Client: The target is acylphosphatase from Opitutae: MADTDTFFLRVLFDGRVQGVGFRWSTLTVAKDFAITGFVKNLPDGKVELHAEGEEIVVRAFLEALRSKMALFVEGCQVVEERAPQRYEDFSIAY
The starting nanobody, numbered sequentially, is: QVQLQESGGGLVQPGGSLRLSCAASGLTSSLLLMSWYRQAPGKERELVATTALRIDVTQYADSVKGRFTISRDNAKNTVSLQMNSLKPEDTAVYYCNLRRFKGLSSTEYWGQGTQVTVSS

Here is the predicted structure of the unmutated complex.
Amino acid sequence: MADTDTFFLRVLFDGRVQGVGFRWSTLTVAKDFAITGFVKNLPDGKVELHAEGEEIVVRAFLEALRSKMALFVEGCQVVEERAPQRYEDFSIAY
Amino acid sequence: QVQLQESGGGLVQPGGSLRLSCAASGLTSSLLLMSWYRQAPGKERELVATTALRIDVTQYADSVKGRFTISRDNAKNTVSLQMNSLKPEDTAVYYCNLRRFKGLSSTEYWGQGTQVTVSS
């Protein structure tokens, strides 16, 4: 249990977050962090992010992404948990 | 190669303060976590505090929260640990640790340590 659990964030971004290259920017930022997960546009206009890995690394990733996209994001809802790893890479999902 | 040099340890009375520093050289452009660990005689090495060098995130062990503050000086590639309200149980050798990430893997580098002694 403990050696397979990872820190997990599910984040919902709202604002001018679709149609502005948000998902591609997320993928670009993710390349510099040891995380797995996905980023996805939602039908309601929000962007959903899943990120997992070591806690300090995942938090650093989110902070880097929020800083890069600050002009587009109006709100950010974060759910945290510890759970077994779910993803093997980081990708754009549809 | 990456080298880490700790400084700032010493003898202090309970309730006192010390500031540790860790200077890093040979750094590359990758995600870097810098941490302080400590090891008391007969005990396992334990994490004290961690920060990312270019990103404003930190974590602390519960036993030091509110008393210790980790900080960065990016111009000098230096990480410091301000230790306030010191207790005898904080007595240990304090080690600087750096983790460098490459994909999903990491490499660790350790300093030689600096002694902190808190005695009445």

Consultant: Every structure and effect on binding here is computed rather than measured.

Client: For the first trial, describe the change in predicted affinity from the binder replacements V57W+Q59R.

Consultant: Predicted affinity holds about steady. Originally, binder V57 rests on target I56, R59 and A60, and binder Q59 on target I56. The variant binds in a different pose, with the tryptophan against target F33 and V57, and the arginine against target F33 and salt-bridged to target D32. One set of contacts seems to be traded for a comparable one. The starting design remains the template, the best so far, on which each trial builds.

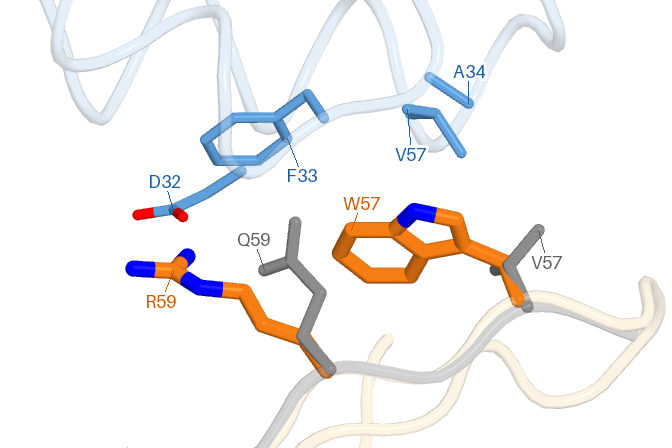
V57W+Q59R near target D32, F33 and V57, with the old binder laid onto the new pose, old side chains gray, new ones orange and target residues blue. Dashes in these pictures mark polar contacts in a single prediction; the text follows the consensus of the predictions, so the two can differ.

Client: Suppose someone swaps in S29P+L104R. Is that an upgrade for binding?

Consultant: Yes, a predicted upgrade. In CDR3, binder L104 lies against target A34, I35 and T36. Arginine keeps the A34 contact and hydrogen-bonds to the backbone of target I35, plausibly because its long side chain can bring a donor to a loop carbonyl. Binder position 29 has no lasting contact either way, though proline could stiffen CDR1, so the credit cannot be divided. Both replacements enter the template.

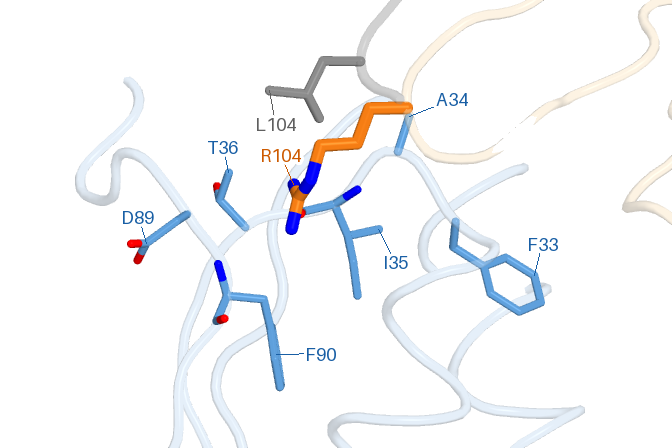
L104R beside target A34, I35 and T36.

Client: Verdict on L31V+I55L?

Consultant: Detrimental to predicted binding. The shorter valine at binder 31 still reaches target F33. Binder I55 spans target F33, A60 and E63, whereas leucine exchanges F33 for target A64. Thinner coverage of that aromatic ring may be the cost, through either replacement.

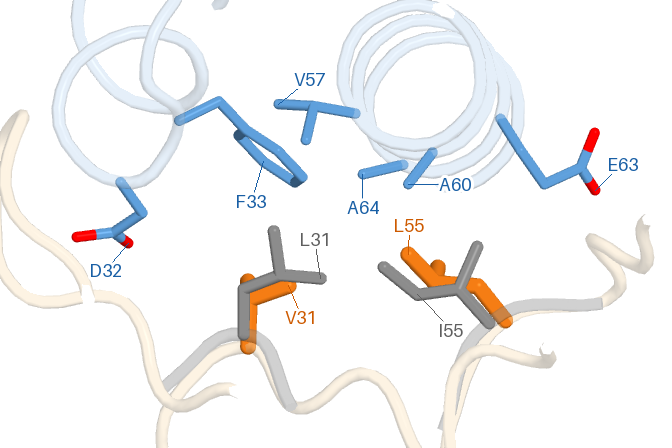
L31V+I55L around target F33, A60, E63 and A64.

Client: How would you characterise the impact of T50A+I55T on the bound state?

Consultant: The modelled bound state is greatly destabilised. Binder T50 only grazes target I56, while binder I55 sits against target F33, A60 and E63. The variant has no reliable pose, so its contacts are unknown. Threonine, smaller and more polar than isoleucine, may suit that largely nonpolar patch poorly, but T50A could also contribute.

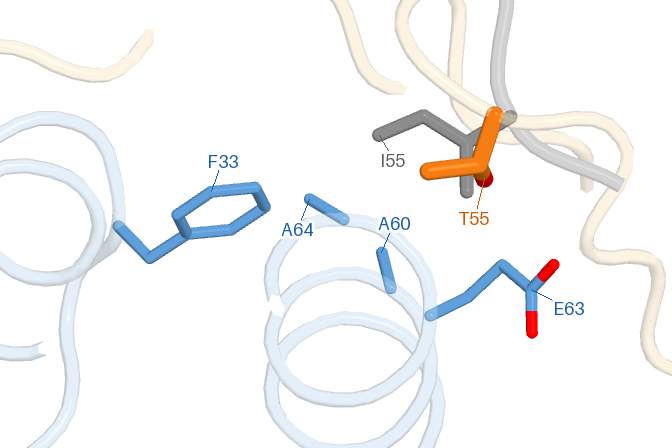
I55T with target F33, A60 and E63.

Client: Is binding lost with L31S+V57Q+T58Y+R104W?

Consultant: Yes, predicted binding declines sharply, and no dependable pose emerges. Polar side chains replace binder L31, on target F33, and binder V57, on the target helix. Tryptophan removes the arginine that bonds to target I35, and tyrosine adds bulk where binder T58 skims target I56. Any of these could matter.

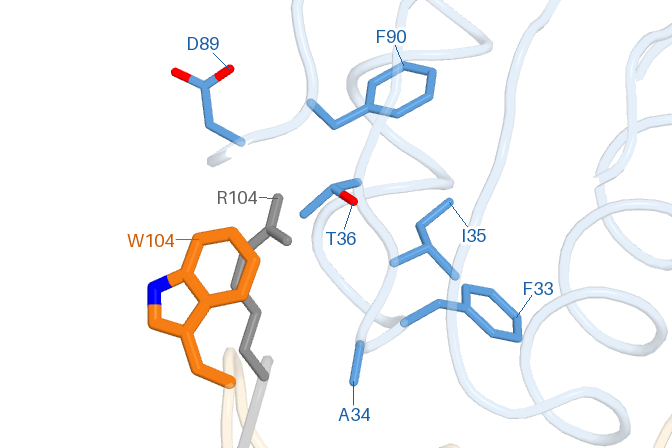
R104W near target A34, I35 and T36, with the variant laid onto the earlier pose.

Client: What happens to binding if we go with T58I+Q59R?

Consultant: It is expected to get much weaker. Binder Q59 leans on target I56 and binder T58 brushes it, but the variant cannot be placed with confidence. The same arginine is tolerated alongside V57W, in another pose, so its effect may depend on its neighbours, or T58I may be responsible.

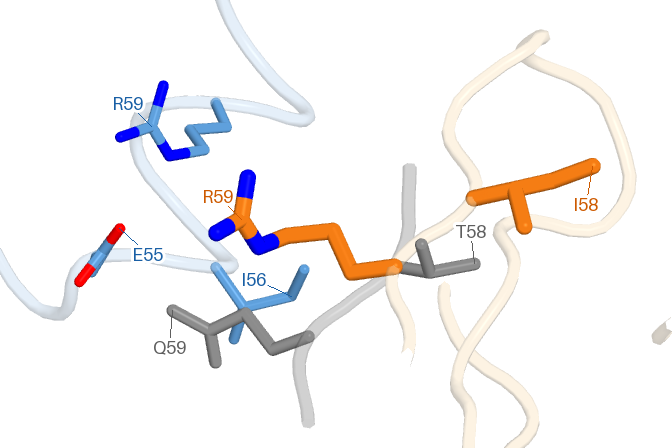
T58I+Q59R beside target E55, I56 and R59.

Client: Describe the change in predicted affinity from L33Y+D56Y+V57D.

Consultant: Predicted affinity falls steeply, leaving no trustworthy pose. Binder L33 and V57 both contact target I56, while binder D56 hardly meets target E63. Aspartate at 57 would put a charge against nonpolar helix surface, where shedding its water is probably costly, and the tyrosines may add crowding.

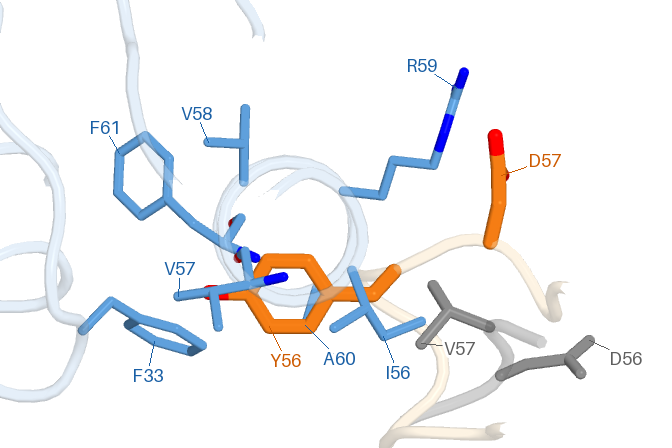
D56Y+V57D near target I56, R59 and A60, with the variant laid onto the earlier pose.

Client: Suppose someone swaps in R99L+R104Y. Would that be an upgrade?

Consultant: No, a large predicted downgrade. Binder R99 forms a salt bridge with target E54, and binder R104 bonds to the backbone of target I35. Leucine cannot pair with a charge, and tyrosine offers different hydrogen-bonding geometry. The variant's placement is uncertain, perhaps because both polar anchors change at once.

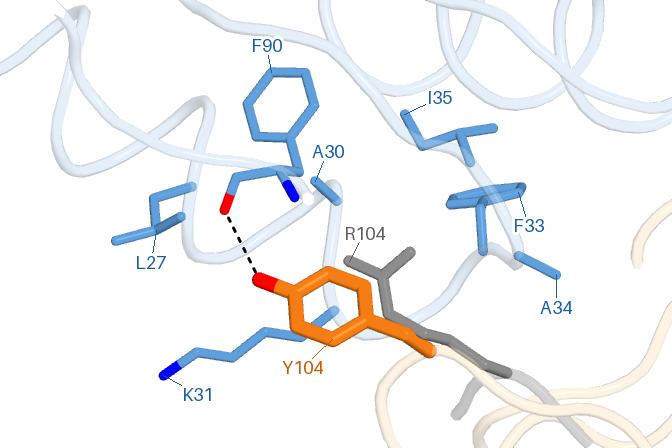
R104Y with target F33, A34 and I35.

Client: Verdict on L33V+I55L+V57T?

Consultant: Strongly detrimental in the prediction, with no settled pose. These three binder residues cover target F33 and the helix face from I56 to E63. Each replacement looks mild, but shortening one side chain, rebranching another and giving the third a hydroxyl may together spoil a close fit.

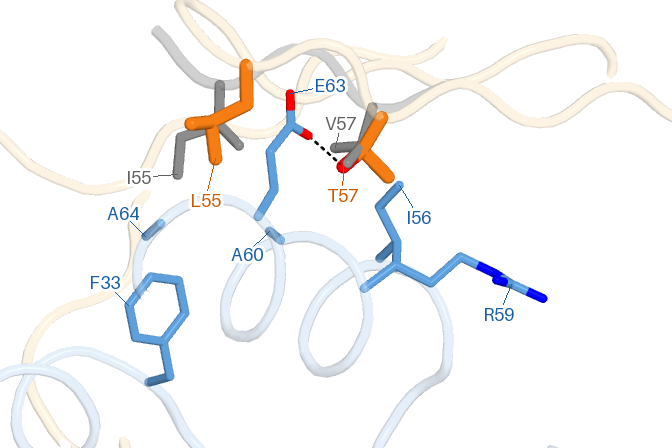
I55L+V57T with target F33, I56, R59, A60 and E63.

Client: How does S30A+R100I+R104L affect the bound state?

Consultant: The computed bound state is destabilised. Back at binder 104, leucine touches target A34 but cannot supply the hydrogen bond to target I35. Binder positions 30 and 100 make no sustained contact before or after. This supports a role for the arginine's bond, although indirect effects of the other replacements remain possible.

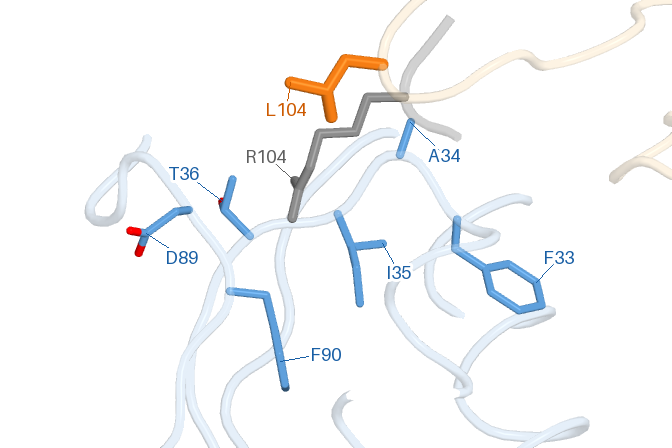
R104L beside target A34, I35 and T36.

Client: Is binding lost with V57L+F101V?

Consultant: Yes, modelled binding declines heavily. Binder V57 fits against target I56, R59 and A60, and binder F101 against target A34 and V57. With no credible new pose, I can only infer that leucine crowds the helix, that valine leaves a gap where the ring was, or both.

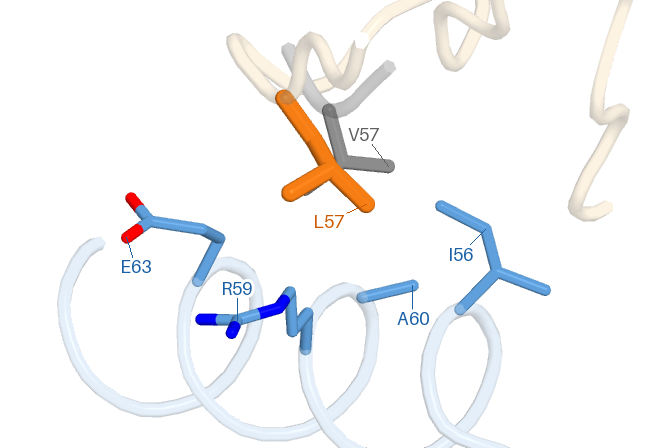
V57L with target I56, R59, A60 and E63.

Client: What happens if we go with D56N+T58P+G103Y?

Consultant: Predicted binding gets far weaker, and the pose is unresolved. The original contacts are all faint: binder D56 with target E63, T58 with target I56, and G103 with target K31 through A34. They explain little, but proline may distort the CDR2 backbone, and tyrosine may not fit where glycine passes close to the target.

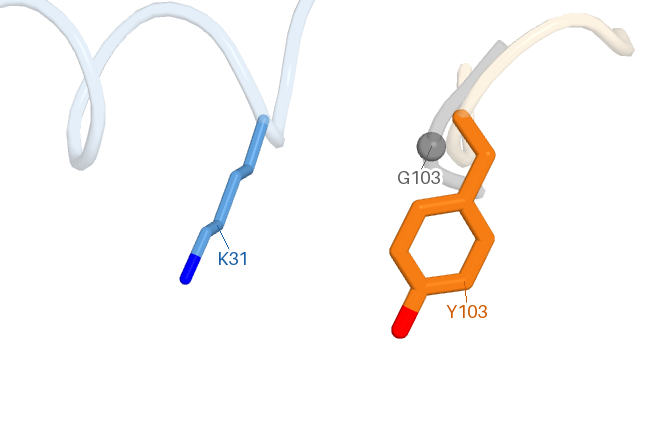
G103Y near target K31, with the variant laid onto the earlier pose.

Client: Describe the change in predicted affinity from L33F+R99M.

Consultant: Predicted affinity drops a long way, with no clear pose. Methionine has much of arginine's length but no charge, so binder 99 cannot keep its salt bridge to target E54. Phenylalanine may also be too bulky where binder L33 meets target I56. Both trials removing R99 fare badly, though neither isolates it.

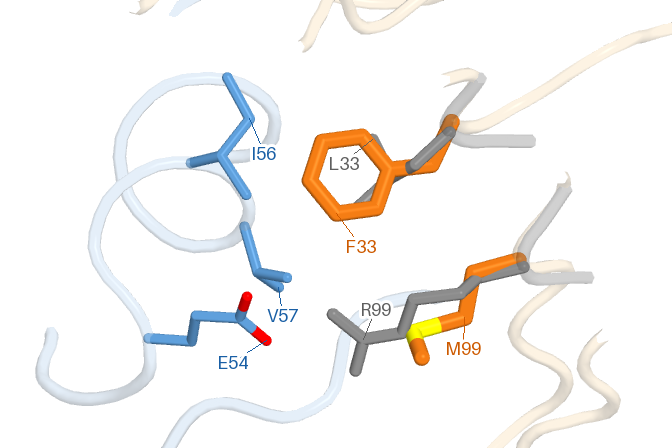
L33F+R99M near target E54, I56 and V57, with the variant laid onto the earlier pose.

Client: Would swapping in Q59W+F101H be an upgrade?

Consultant: No, a major downgrade in predicted binding. A large ring replaces binder Q59 against target I56, and a more polar one replaces binder F101 against target A34 and V57. Crowding and poorer nonpolar contact are both plausible, but there is no firm pose to distinguish them.

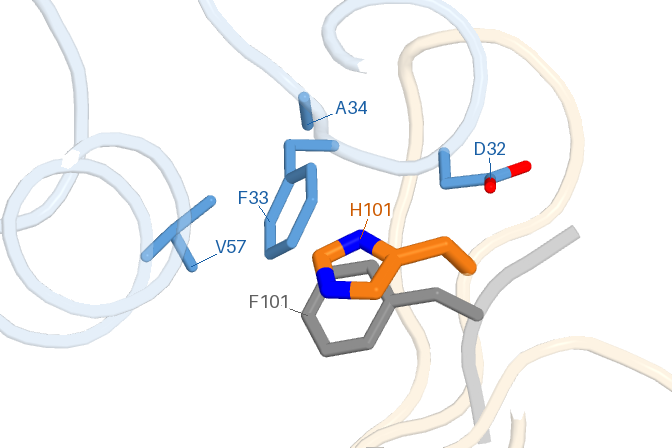
F101H with target F33, A34 and V57.

Client: Verdict on L31F+D56N+T107D?

Consultant: Beneficial, by prediction. Binder L31 contacts only target F33, whereas phenylalanine also reaches target V57 and A60, bridging loop and helix. Binder 56 still just skims target E63, and 107 has no persistent contact. Fuller coverage of the nonpolar patch is the likeliest explanation, though L31F is not tried alone. All three join the template.

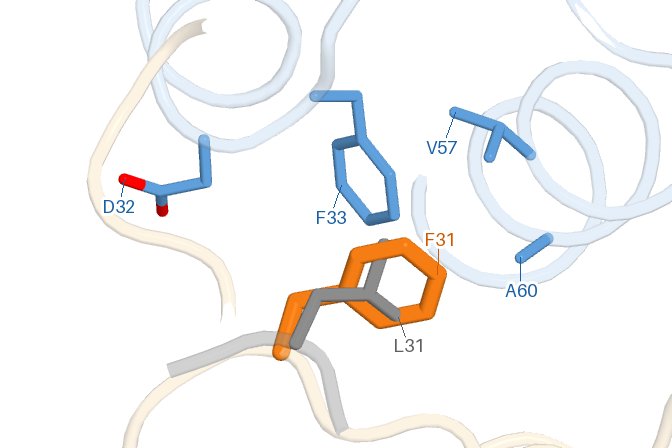
L31F among target F33, V57 and A60.

Client: How would you characterise the impact of S30G+F101Y on the bound state?

Consultant: It is predicted to be destabilised. Tyrosine keeps binder F101's contact with target V57 and adds a hydrogen bond to target E54, while binder 30 stays without regular contact. The contacts do not explain the decline. The hydroxyl might disturb binder R99's pairing with target E54, or glycine might loosen CDR1.

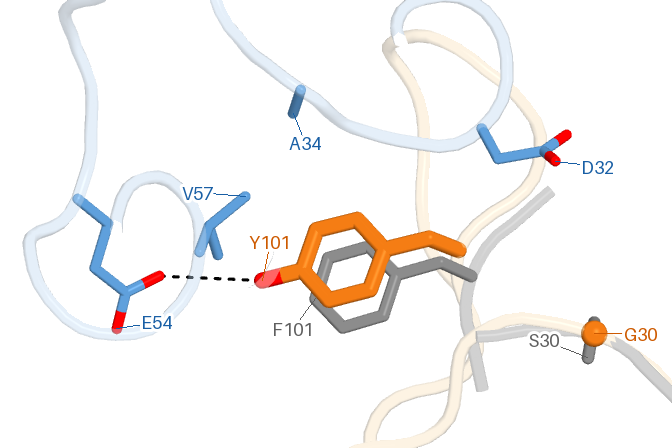
S30G+F101Y with target D32, A34, E54 and V57.

Client: Is binding lost with L32I+R54T+Q59L+R100L?

Consultant: No, predicted binding strengthens. Binder Q59 contacts target I56, and leucine extends that to target E55, plausibly a better nonpolar match for the helix surface. The other three positions have no consistent contact before or after. Elsewhere, binder R104 gains contact with target A34, while binder F101 eases off target V57. No single replacement can take the credit, and all four enter the template.

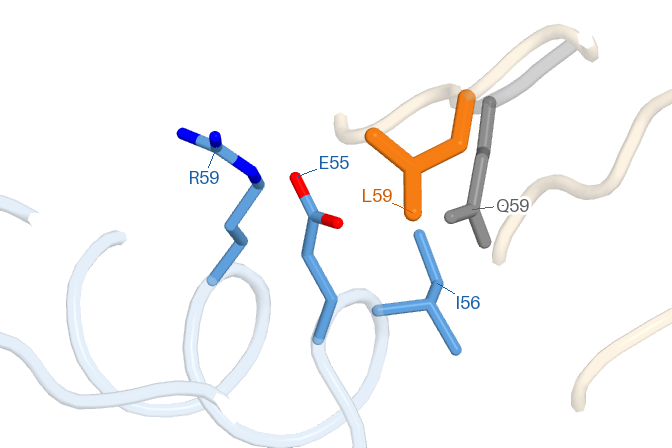
Q59L beside target E55, I56 and R59.

Client: What happens to binding with I55W+F101H+R104G?

Consultant: It is predicted to weaken, and the pose shifts. At binder 55, tryptophan keeps target F33 but leaves A60 and E63 for target V29, D32, A64 and K68, hydrogen-bonding to D32. Histidine trades a faint contact with target V57 for target D32 through A34, bonding to the F33 backbone. Glycine forfeits binder R104's backbone bonds to target F33 and I35. Binder F31 also slips off target V57 and A60, and binder L33 off target I56. The new contacts apparently fail to repay these losses.

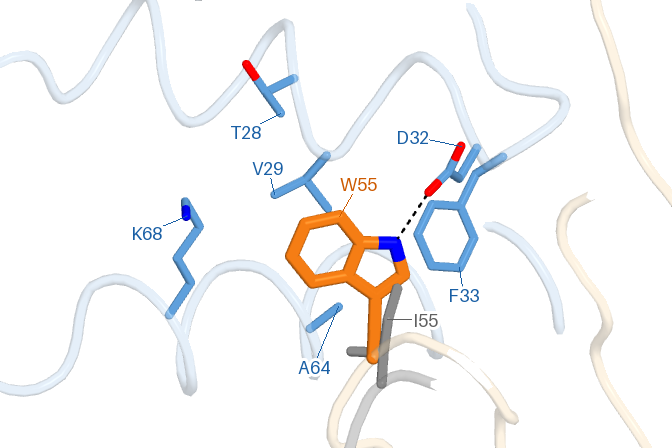
I55W near target V29, D32, F33, A64 and K68, with the old binder laid onto the new pose.

Client: Which design is best overall?

Consultant: The template carrying S29P+L31F+L32I+R54T+D56N+Q59L+R100L+L104R+T107D, which has a confidently modelled interface and far better predicted binding than the start: QVQLQESGGGLVQPGGSLRLSCAASGLTPSFILMSWYRQAPGKERELVATTALTINVTLYADSVKGRFTISRDNAKNTVSLQMNSLKPEDTAVYYCNLRLFKGRSSDEYWGQGTQVTVSS

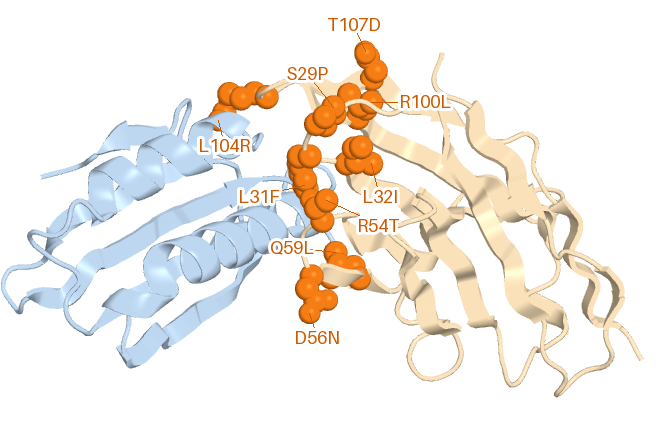
The final complex, with the target pale blue, the binder pale orange and side chains that differ from the start as orange spheres.

Client: What does this target want from a binder?

Consultant: The predictions favour a closely fitted nonpolar centre with two arginine anchors. Binder F31 and I55 cover target F33 and A60, suggesting an aromatic ring at 31 and isoleucine's shape at 55. Binder L33, T50, V57 and L59 surround target I56, where modest, mostly aliphatic side chains do best. Binder R99 supplies a positive charge for target E54, and R104 supplies hydrogen-bond donors for the backbone of target F33 and I35.

Since the replacements come in groups, the cautions are inferences. The predictions disfavour combinations that remove either anchor, put polar residues at binder 31, 55 or 57, resize L33, replace F101, or introduce proline at 58 and bulk at 103. They favour extending nonpolar contact while keeping the pose and both anchors intact.